Target: putative terminase small subunit from Lysobacter (possibly one domain of it): MSSGFYSPEELSAHWRVPAKTLERWRTEGIGPRFCKIAGHVRYRHDDVEQFETASMRSSTTTPAQVSA

Starting design, a nanobody numbered sequentially from its first residue: EVQLVESGGGTVQPGGSLRLSCEVSGTGFSILRAGWDRQAPGKQRELVATIVGDTMTDYADSVKGRFAISRDKDKNTVYLEMNNLKPEDTAVYYCDVIYRYSGTTRLEDSWGQGTQVTVSS

Backbone model:
Amino acid sequence: MSSGFYSPEELSAHWRVPAKTLERWRTEGIGPRFCKIAGHVRYRHDDVEQFETASMRSSTTTPAQVSA
Amino acid sequence: EVQLVESGGGTVQPGGSLRLSCEVSGTGFSILRAGWDRQAPGKQRELVATIVGDTMTDYADSVKGRFAISRDKDKNTVYLEMNNLKPEDTAVYYCDVIYRYSGTTRLEDSWGQGTQVTVSS
Repeated sequence: MSSGFYSPEELSAHWRVPAKTLERWRTEGIGPRFCKIAGHVRYRHDDVEQFETASMRSSTTTPAQVSA
Repeated sequence: EVQLVESGGGTVQPGGSLRLSCEVSGTGFSILRAGWDRQAPGKQRELVATIVGDTMTDYADSVKGRFAISRDKDKNTVYLEMNNLKPEDTAVYYCDVIYRYSGTTRLEDSWGQGTQVTVSS
């Protein structure tokens, strides 16, 4: 589990979603939890991963096999 | 590796409708985010619509109220319903996804080759 934070710009790059879209979603109360640190919006990596896992649905025909 | 095939493009008259499809093939993955971009000749590529998860959507201002993005989780297919089409919508439309393989946390991305939409009288 990552313990860092995304800025809005970093999350925007991570999801390829405009930062303006993330702002709208924050205002609408949807998307990952966020906080403010020194007046700047930040997203905890753990909260983003938790949201990602909850948002994904597997629709594959065969589960992936991970090789070491 | 995940591969995308766009279809559903074509030529329509102004006011017409098209439904674009993006079939996402591969094994053992889940899609976090899908999107549609477009690029007209001589213009910059622009994001048209995006969906995160099943329900979190946003659209370019120029297409709000006319376009709708959706997913079919069972078929791993992404759709763009385009209504009330205008000549300004003429472009190559590209599908893209952000996904991850089961048992991993790293996000991957993939892009389609594009499908042409032409709106002319």

The structures and binding effects described here are all computed, and however plausible they look, none has been measured.

## Design 1: L32F + S102N

The starting design is the first baseline. What happens to binding when L32 in CDR1 becomes phenylalanine and S102 in CDR3 becomes asparagine?

Prediction: L32F + S102N is predicted to improve binding, and both substitutions enter the baseline. L32 packs against the target's W15, E52 and M56. F32 keeps all three and adds the target's F51 and S55, while residue 102 has no lasting target contact before or after. A larger aromatic side chain probably covers more of this largely nonpolar patch, though the pair was never split to prove it.

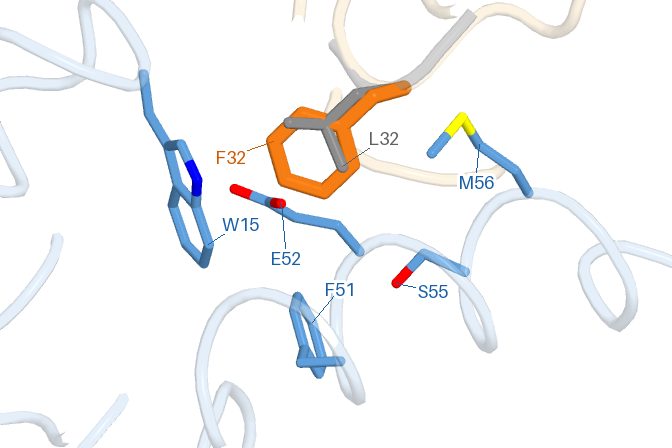
Close-up of L32F with the old side chain in gray, the new one in orange, and target residues W15, F51, E52, S55 and M56 in blue. Only one of the repeated predictions is pictured each time, with dashes for its possible hydrogen bonds; the discussion ignores those that don't recur across predictions.

## Design 2: T55S

T55 lies in CDR2. What does trimming it to serine, which keeps the hydroxyl but drops a methyl group, do to binding?

Prediction: T55S is predicted to leave binding about unchanged, so the baseline stays as it is. Neither side chain makes a lasting contact with the target. A small change away from the interface would be expected to matter little.

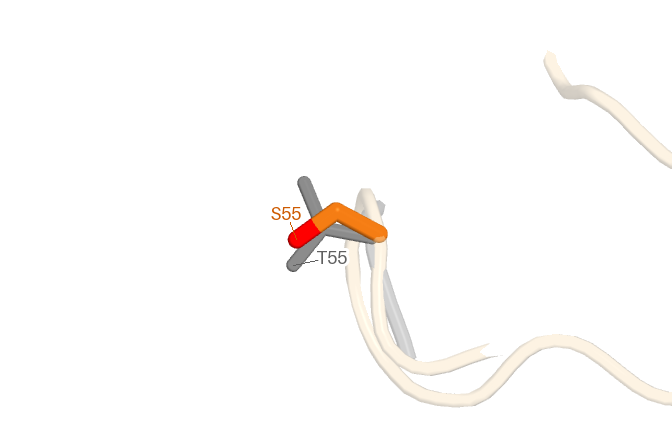
Close-up of T55S, with no target residue close enough to be drawn.

## Design 3: R33T

R33 is in CDR1. Can the short, neutral threonine stand in for this long, positively charged side chain?

Prediction: R33T is predicted to impair binding severely, and the baseline keeps R33. In the baseline, the R33 side chain hydrogen-bonds to the backbone of the target's W15 and R16 and packs against R16, even though the two arginines carry like charges. The model does not place T33 reliably, so its contacts cannot be compared. A likely reason is that threonine is too short to replace what arginine does here.

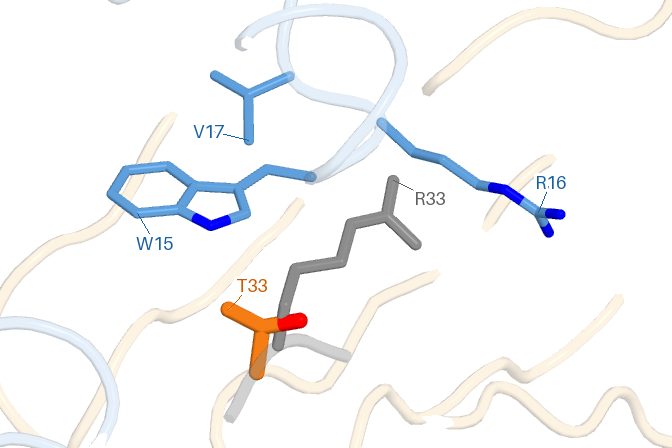
Close-up of R33T, with target residues W15, R16 and V17.

## Design 4: I31V + D58I

This design shortens I31 in CDR1 to valine and exchanges the acidic D58 in CDR2 for isoleucine. How does binding respond?

Prediction: Binding is predicted to stay about the same with I31V + D58I, and neither substitution is kept. Residue 31 only grazes the target's M56 in both versions. D58 hydrogen-bonds to the target's T21 and forms a salt bridge with its R24. I58 gives up both but packs against the target's V17, P18, T21 and W25, and the hydrogen bond from the binder's T57 backbone to R24 also disappears. The new nonpolar contacts may roughly offset the lost polar ones.

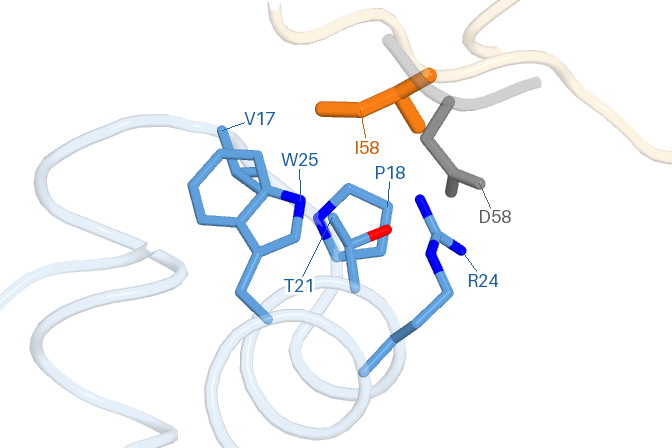
Close-up of D58I, with target residues V17, P18, T21, R24 and W25.

## Design 5: D96Y

D96 is an acidic residue in CDR3. What if it becomes tyrosine, which is larger, aromatic and neutral?

Prediction: D96Y is predicted to impair binding, so D96 stays. It forms a salt bridge with the target's R16, whereas Y96 finds no lasting partner. The whole pose shifts: the binder's F29 and I31 gain backbone hydrogen bonds to the target's S59 and R57, but R33 no longer packs against R16. The likeliest reason is charge, since neutral tyrosine cannot pair with R16 as aspartate does.

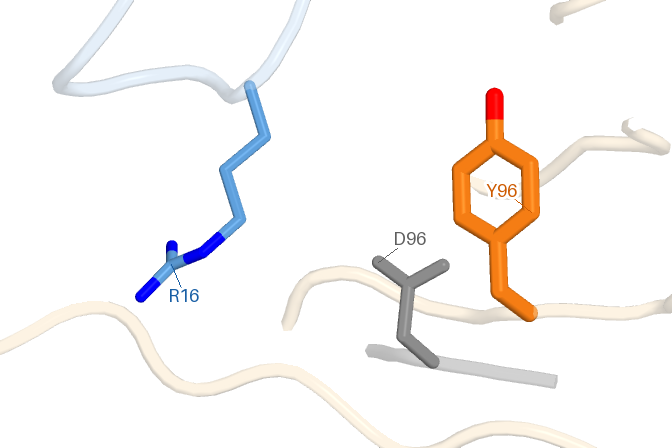
Close-up of D96Y, with target residue R16.

## Design 6: D54E

D54 sits in CDR2. Does lengthening it to glutamate, with the charge unchanged, alter binding?

Prediction: D54E is predicted to make little difference, and the baseline does not change. D54 hydrogen-bonds to the target's S59 and packs against it, while E54 only brushes the neighboring S58. Since losing the S59 contact costs so little in the prediction, that contact probably carries little weight.

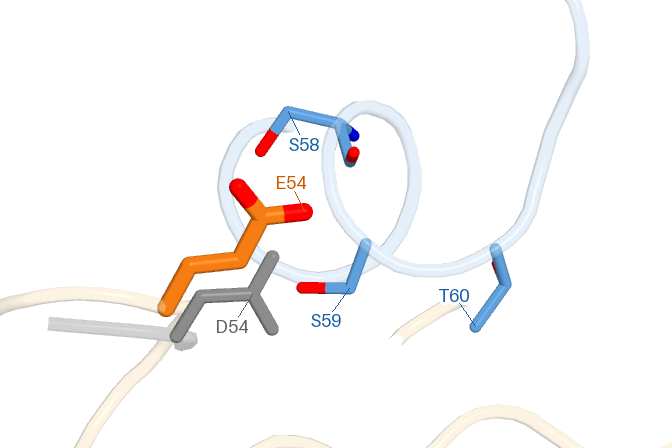
Close-up of D54E, with target residues S58, S59 and T60.

## Design 7: F32I + L107R

Here F32 in CDR1 becomes the smaller, non-aromatic isoleucine, and L107 in CDR3 becomes the charged arginine. What is the combined effect?

Prediction: Together, F32I + L107R is predicted to impair binding severely, and neither is kept. I32 still meets the target's E52 and M56 but loses W15, F51 and S55. R107 keeps its packing on the target's H14, adds hydrogen bonds to Y6 and H14, and forms a salt bridge with E52. These new polar contacts evidently do not make up for the loss of nonpolar surface, if that is the cause. The design cannot say which substitution does more harm.

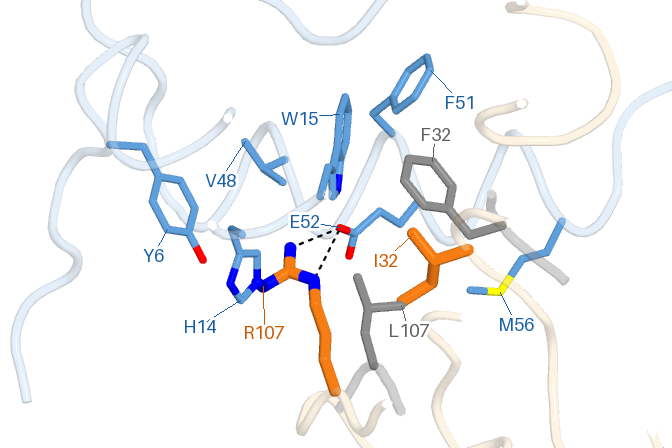
Close-up of F32I and L107R, with target residues Y6, H14, W15, V48, F51, E52 and M56.

## Design 8: I31F

What does enlarging I31, in CDR1, to phenylalanine do?

Prediction: I31F is predicted to impair binding, and I31 remains. The isoleucine only grazes the target's M56, and F31 grazes S55, M56 and R57 without settling firmly on any of them. The contacts do not explain the loss; the larger ring may simply be a poor fit.

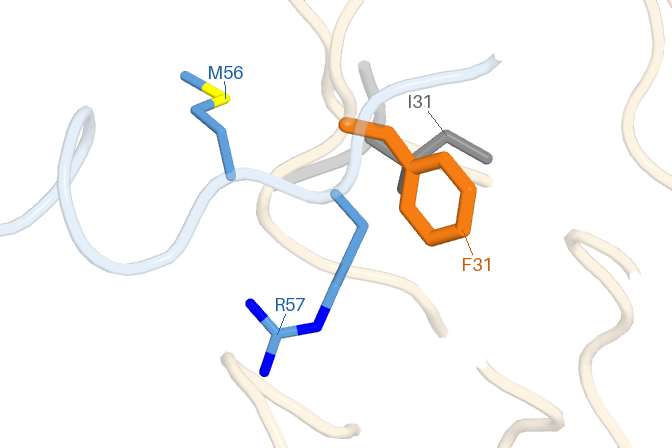
Close-up of I31F, with target residues M56 and R57.

## Design 9: V52Y

V52 is a small nonpolar residue in CDR2. Would the much larger tyrosine serve better or worse?

Prediction: Binding is predicted to be impaired by V52Y, so the valine stays. V52 packs against the target's W25. Y52 keeps that contact and adds V17, but elsewhere the binder's W111 loses its packing on the target's R16. The extra bulk may disturb the surrounding fit, though the contacts show this only in part.

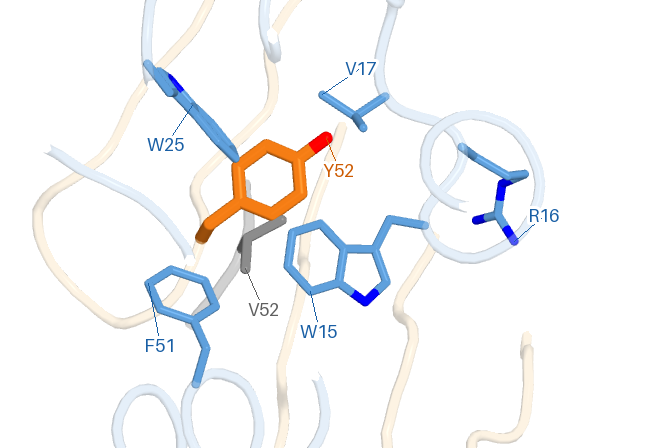
Close-up of V52Y, with target residues W15, R16, V17, W25 and F51.

## Design 10: R100F + D109S

Two CDR3 residues lose their charge: R100 becomes phenylalanine and D109 becomes serine. How does binding fare?

Prediction: R100F + D109S is predicted to impair binding, and the baseline keeps both original residues. R100 hydrogen-bonds to the target's T53 and packs against T53 and M56, while F100 retains only M56. At 109, packing against the target's R16 gives way to a hydrogen bond with it. Phenylalanine's side chain cannot hydrogen-bond to T53, which may be part of the cost, but the two effects are not separated.

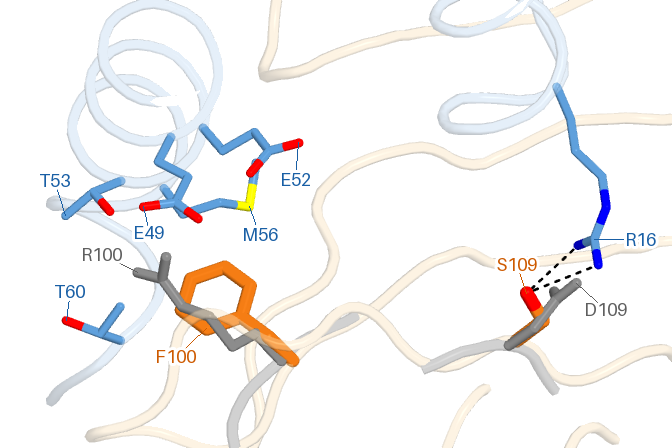
Close-up of R100F and D109S, with target residues R16, E49, E52, T53, M56 and T60.

## Design 11: R33W + D54S

R33 in CDR1 becomes the bulky aromatic tryptophan, and D54 in CDR2 becomes the small, neutral serine. What follows?

Prediction: This pair is predicted to impair binding severely, and neither substitution is adopted. R33 again gives up its side-chain hydrogen bonds to the backbone of the target's W15 and R16, and D54 its contact with S59. Neither new side chain is placed with confidence. Tryptophan has size but not arginine's charge or hydrogen-bonding capacity, which may be why it fails here, although D54S changes at the same time.

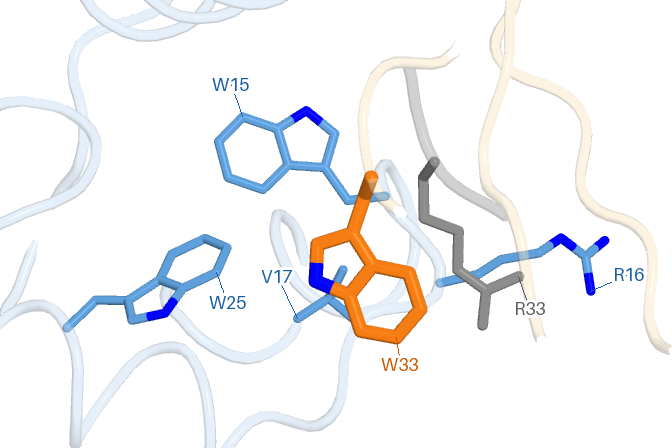
Close-up of R33W, with target residues W15, R16, V17 and W25.

## Design 12: R33N

Asparagine is polar and can hydrogen-bond, but it is short and uncharged. Can it replace R33 in CDR1?

Prediction: R33N is predicted to impair binding severely, leaving the baseline with R33. The arginine's bonds to the backbone of the target's W15 and R16 are again what is at stake, and the model gives no reliable placement for N33. Polarity alone seems insufficient; arginine's length probably matters too.

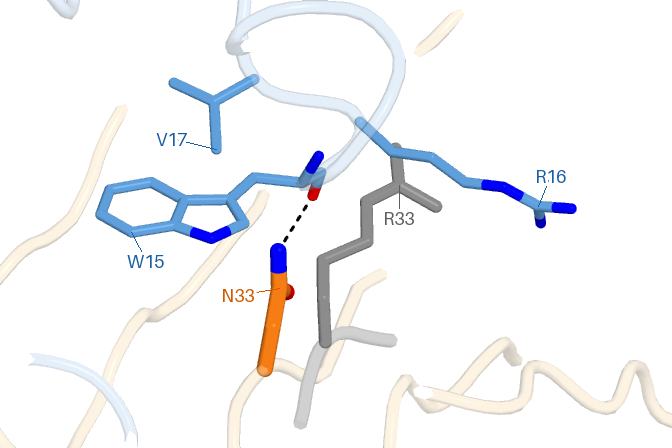
Close-up of R33N, with target residues W15, R16 and V17.

## Design 13: R100H

What if R100 in CDR3 becomes histidine, which is shorter and less strongly basic?

Prediction: R100H is predicted to impair binding, so R100 stays. H100 still packs against the target's M56 but loses both the hydrogen bond to T53 and the packing there. As the only substitution in this design, it ties the loss to position 100, and histidine's shorter reach is a plausible reason.

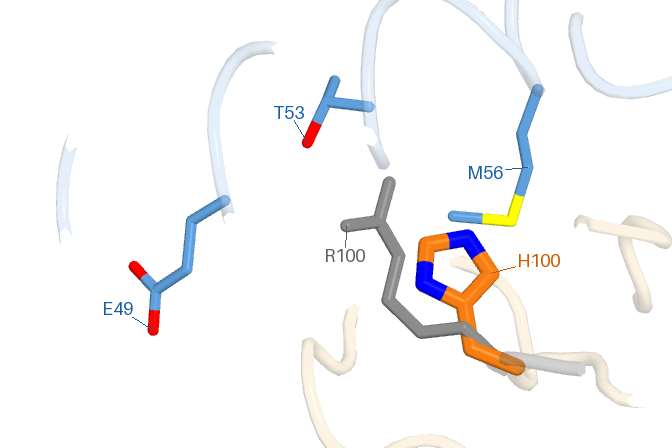
Close-up of R100H, with target residues E49, T53 and M56.

## Design 14: F32D + R33H

Two neighbors in CDR1 change: F32 becomes the acidic aspartate and R33 becomes histidine. What is the effect?

Prediction: F32D + R33H is predicted to impair binding severely, and the baseline is unaltered. F32 packs against the target's W15, F51, E52, S55 and M56, and R33 holds the backbone of W15 and R16. Neither replacement is placed reliably. A charged aspartate would suit a mostly nonpolar patch poorly, particularly near the acidic E52, but the shares of the two substitutions remain unknown.

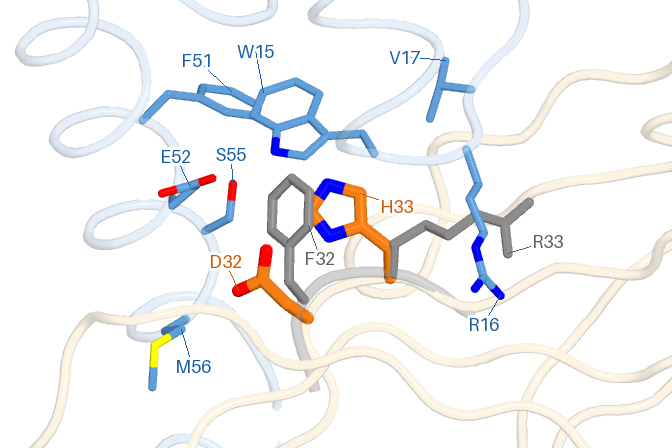
Close-up of F32D and R33H, with target residues W15, R16, V17, F51, E52, S55 and M56.

## Design 15: T57V

T57 in CDR2 becomes valine, similar in size but without the hydroxyl. Does binding change?

Prediction: T57V is predicted to leave binding about where it was, and T57 is retained. The backbone of T57 hydrogen-bonds to the target's R24; in the new model that bond is gone, and V57 only skims W25. The bond therefore appears to contribute little.

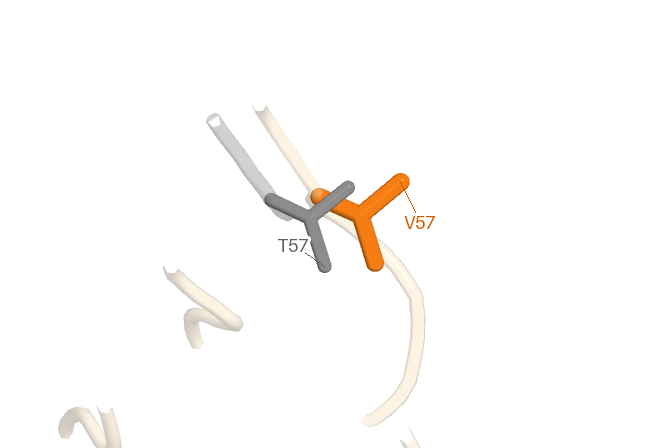
Close-up of T57V, with no target residue close enough to be drawn.

## Design 16: D109L

D109 in CDR3 becomes leucine, trading a negative charge for a nonpolar side chain. What does that do?

Prediction: D109L is predicted to improve binding, and L109 joins the baseline. Both side chains pack against the target's R16, and a salt bridge appears elsewhere between the binder's D61 and the target's K20. Leucine may suit a packing role better than a charged residue does, but the contacts explain the gain only partly.

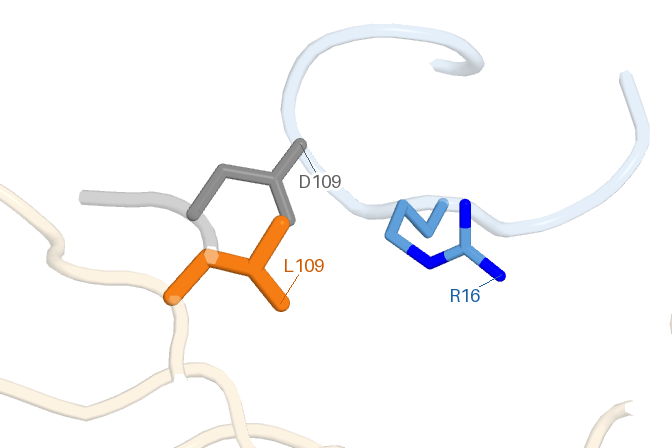
Close-up of D109L, with target residue R16.

## Design 17: D54T

What happens when D54 in CDR2 gives up its charge and becomes threonine?

Prediction: D54T is predicted to have little effect on binding, and D54 is kept. In the current baseline D54 only skims the target's S58, and T54 makes no lasting contact. The salt bridge between the binder's D61 and the target's K20 also vanishes at no clear cost, so it is probably a minor contributor.

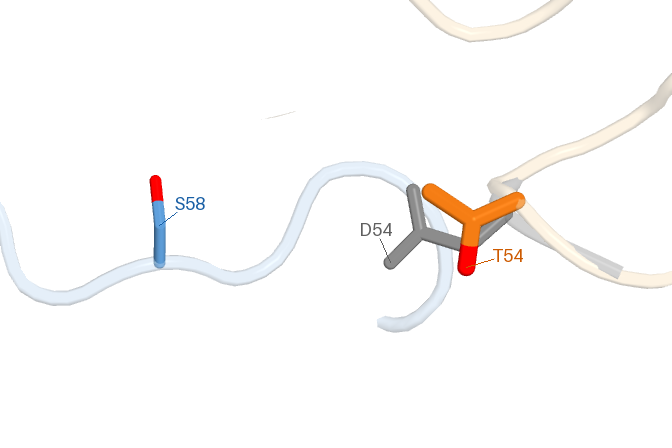
Close-up of D54T, with target residue S58.

## Design 18: D58T

D58 in CDR2 becomes threonine, smaller in reach and neutral but still able to hydrogen-bond. How does binding respond?

Prediction: D58T is predicted to improve binding, and T58 enters the baseline. The salt bridge to the target's R24 is lost, but T58 keeps the hydrogen bond and packing with T21 and adds packing on P18. Threonine's mix of polar and nonpolar character may suit this spot better than a full charge.

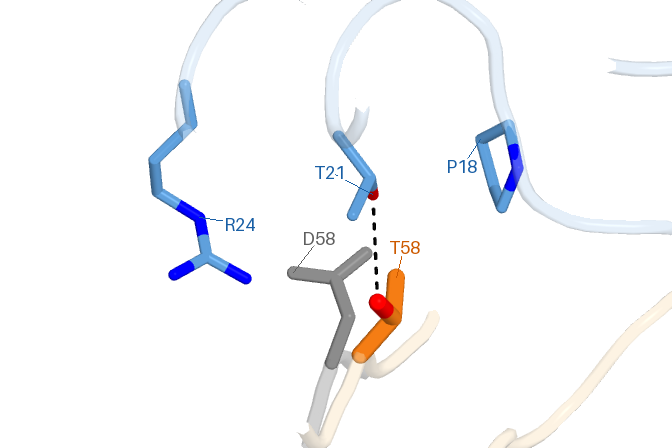
Close-up of D58T, with target residues P18, T21 and R24.

## Design 19: L107F

L107 in CDR3 becomes phenylalanine. Does a larger nonpolar side chain help or hurt here?

Prediction: L107F is predicted to impair binding severely, and L107 stays. F107 keeps the packing on the target's H14 and E52 and even adds M56, so the contacts do not explain the loss. The aromatic ring may be too large for the space.

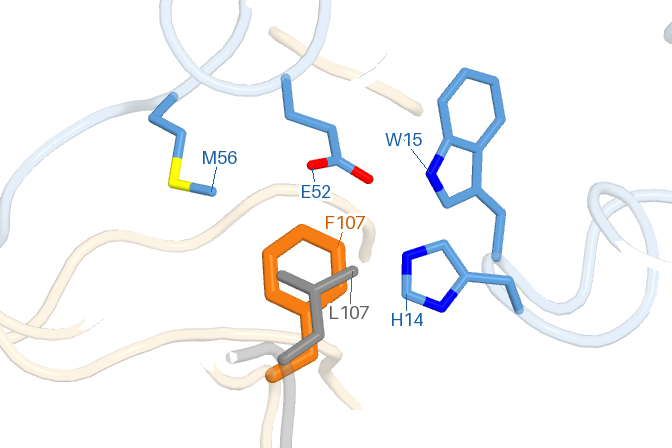
Close-up of L107F, with target residues H14, W15, E52 and M56.

## The resulting design

The best design overall carries L32F, S102N, D109L and D58T, and is predicted to bind far better than the starting design: EVQLVESGGGTVQPGGSLRLSCEVSGTGFSIFRAGWDRQAPGKQRELVATIVGDTMTTYADSVKGRFAISRDKDKNTVYLEMNNLKPEDTAVYYCDVIYRYNGTTRLELSWGQGTQVTVSS

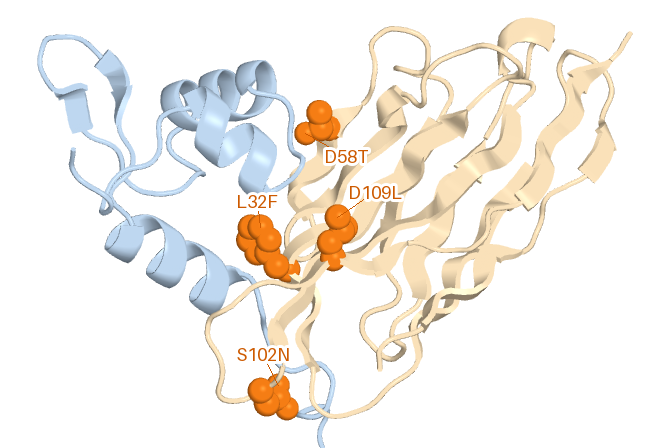
The whole final complex, with the target in pale blue, the binder in pale orange, and the side chains that differ from the start as orange spheres.

## What this target wants from a binder

The predictions favor a binder that covers the target's nonpolar patch around W15, F51 and M56 while engaging R16 beside it. Position 33 is the most demanding: it calls for arginine, since threonine and asparagine each fail badly alone, and tryptophan and histidine fail in pairs. Position 96 favors an acid to pair with the target's R16, though only tyrosine was tried instead. Position 100 favors arginine, which reaches T53.

Position 32 appears to want a large aromatic side chain, although each substitution there came with a companion. More bulk is not a general rule: position 107 favors leucine over phenylalanine, position 52 valine over tyrosine, and position 31 isoleucine over phenylalanine. Position 109 favors nonpolar leucine against R16, and position 58 favors threonine, which serves both T21 and P18.

Positions 54, 55 and 57 tolerate the single substitutions tried, so they offer little to gain or lose. The things to avoid are shortening or neutralizing R33, removing the charge at 96, and adding bulk where a small nonpolar side chain already fits. New contacts are also a poor guide by themselves, because L107F gains one and is still predicted to bind far worse.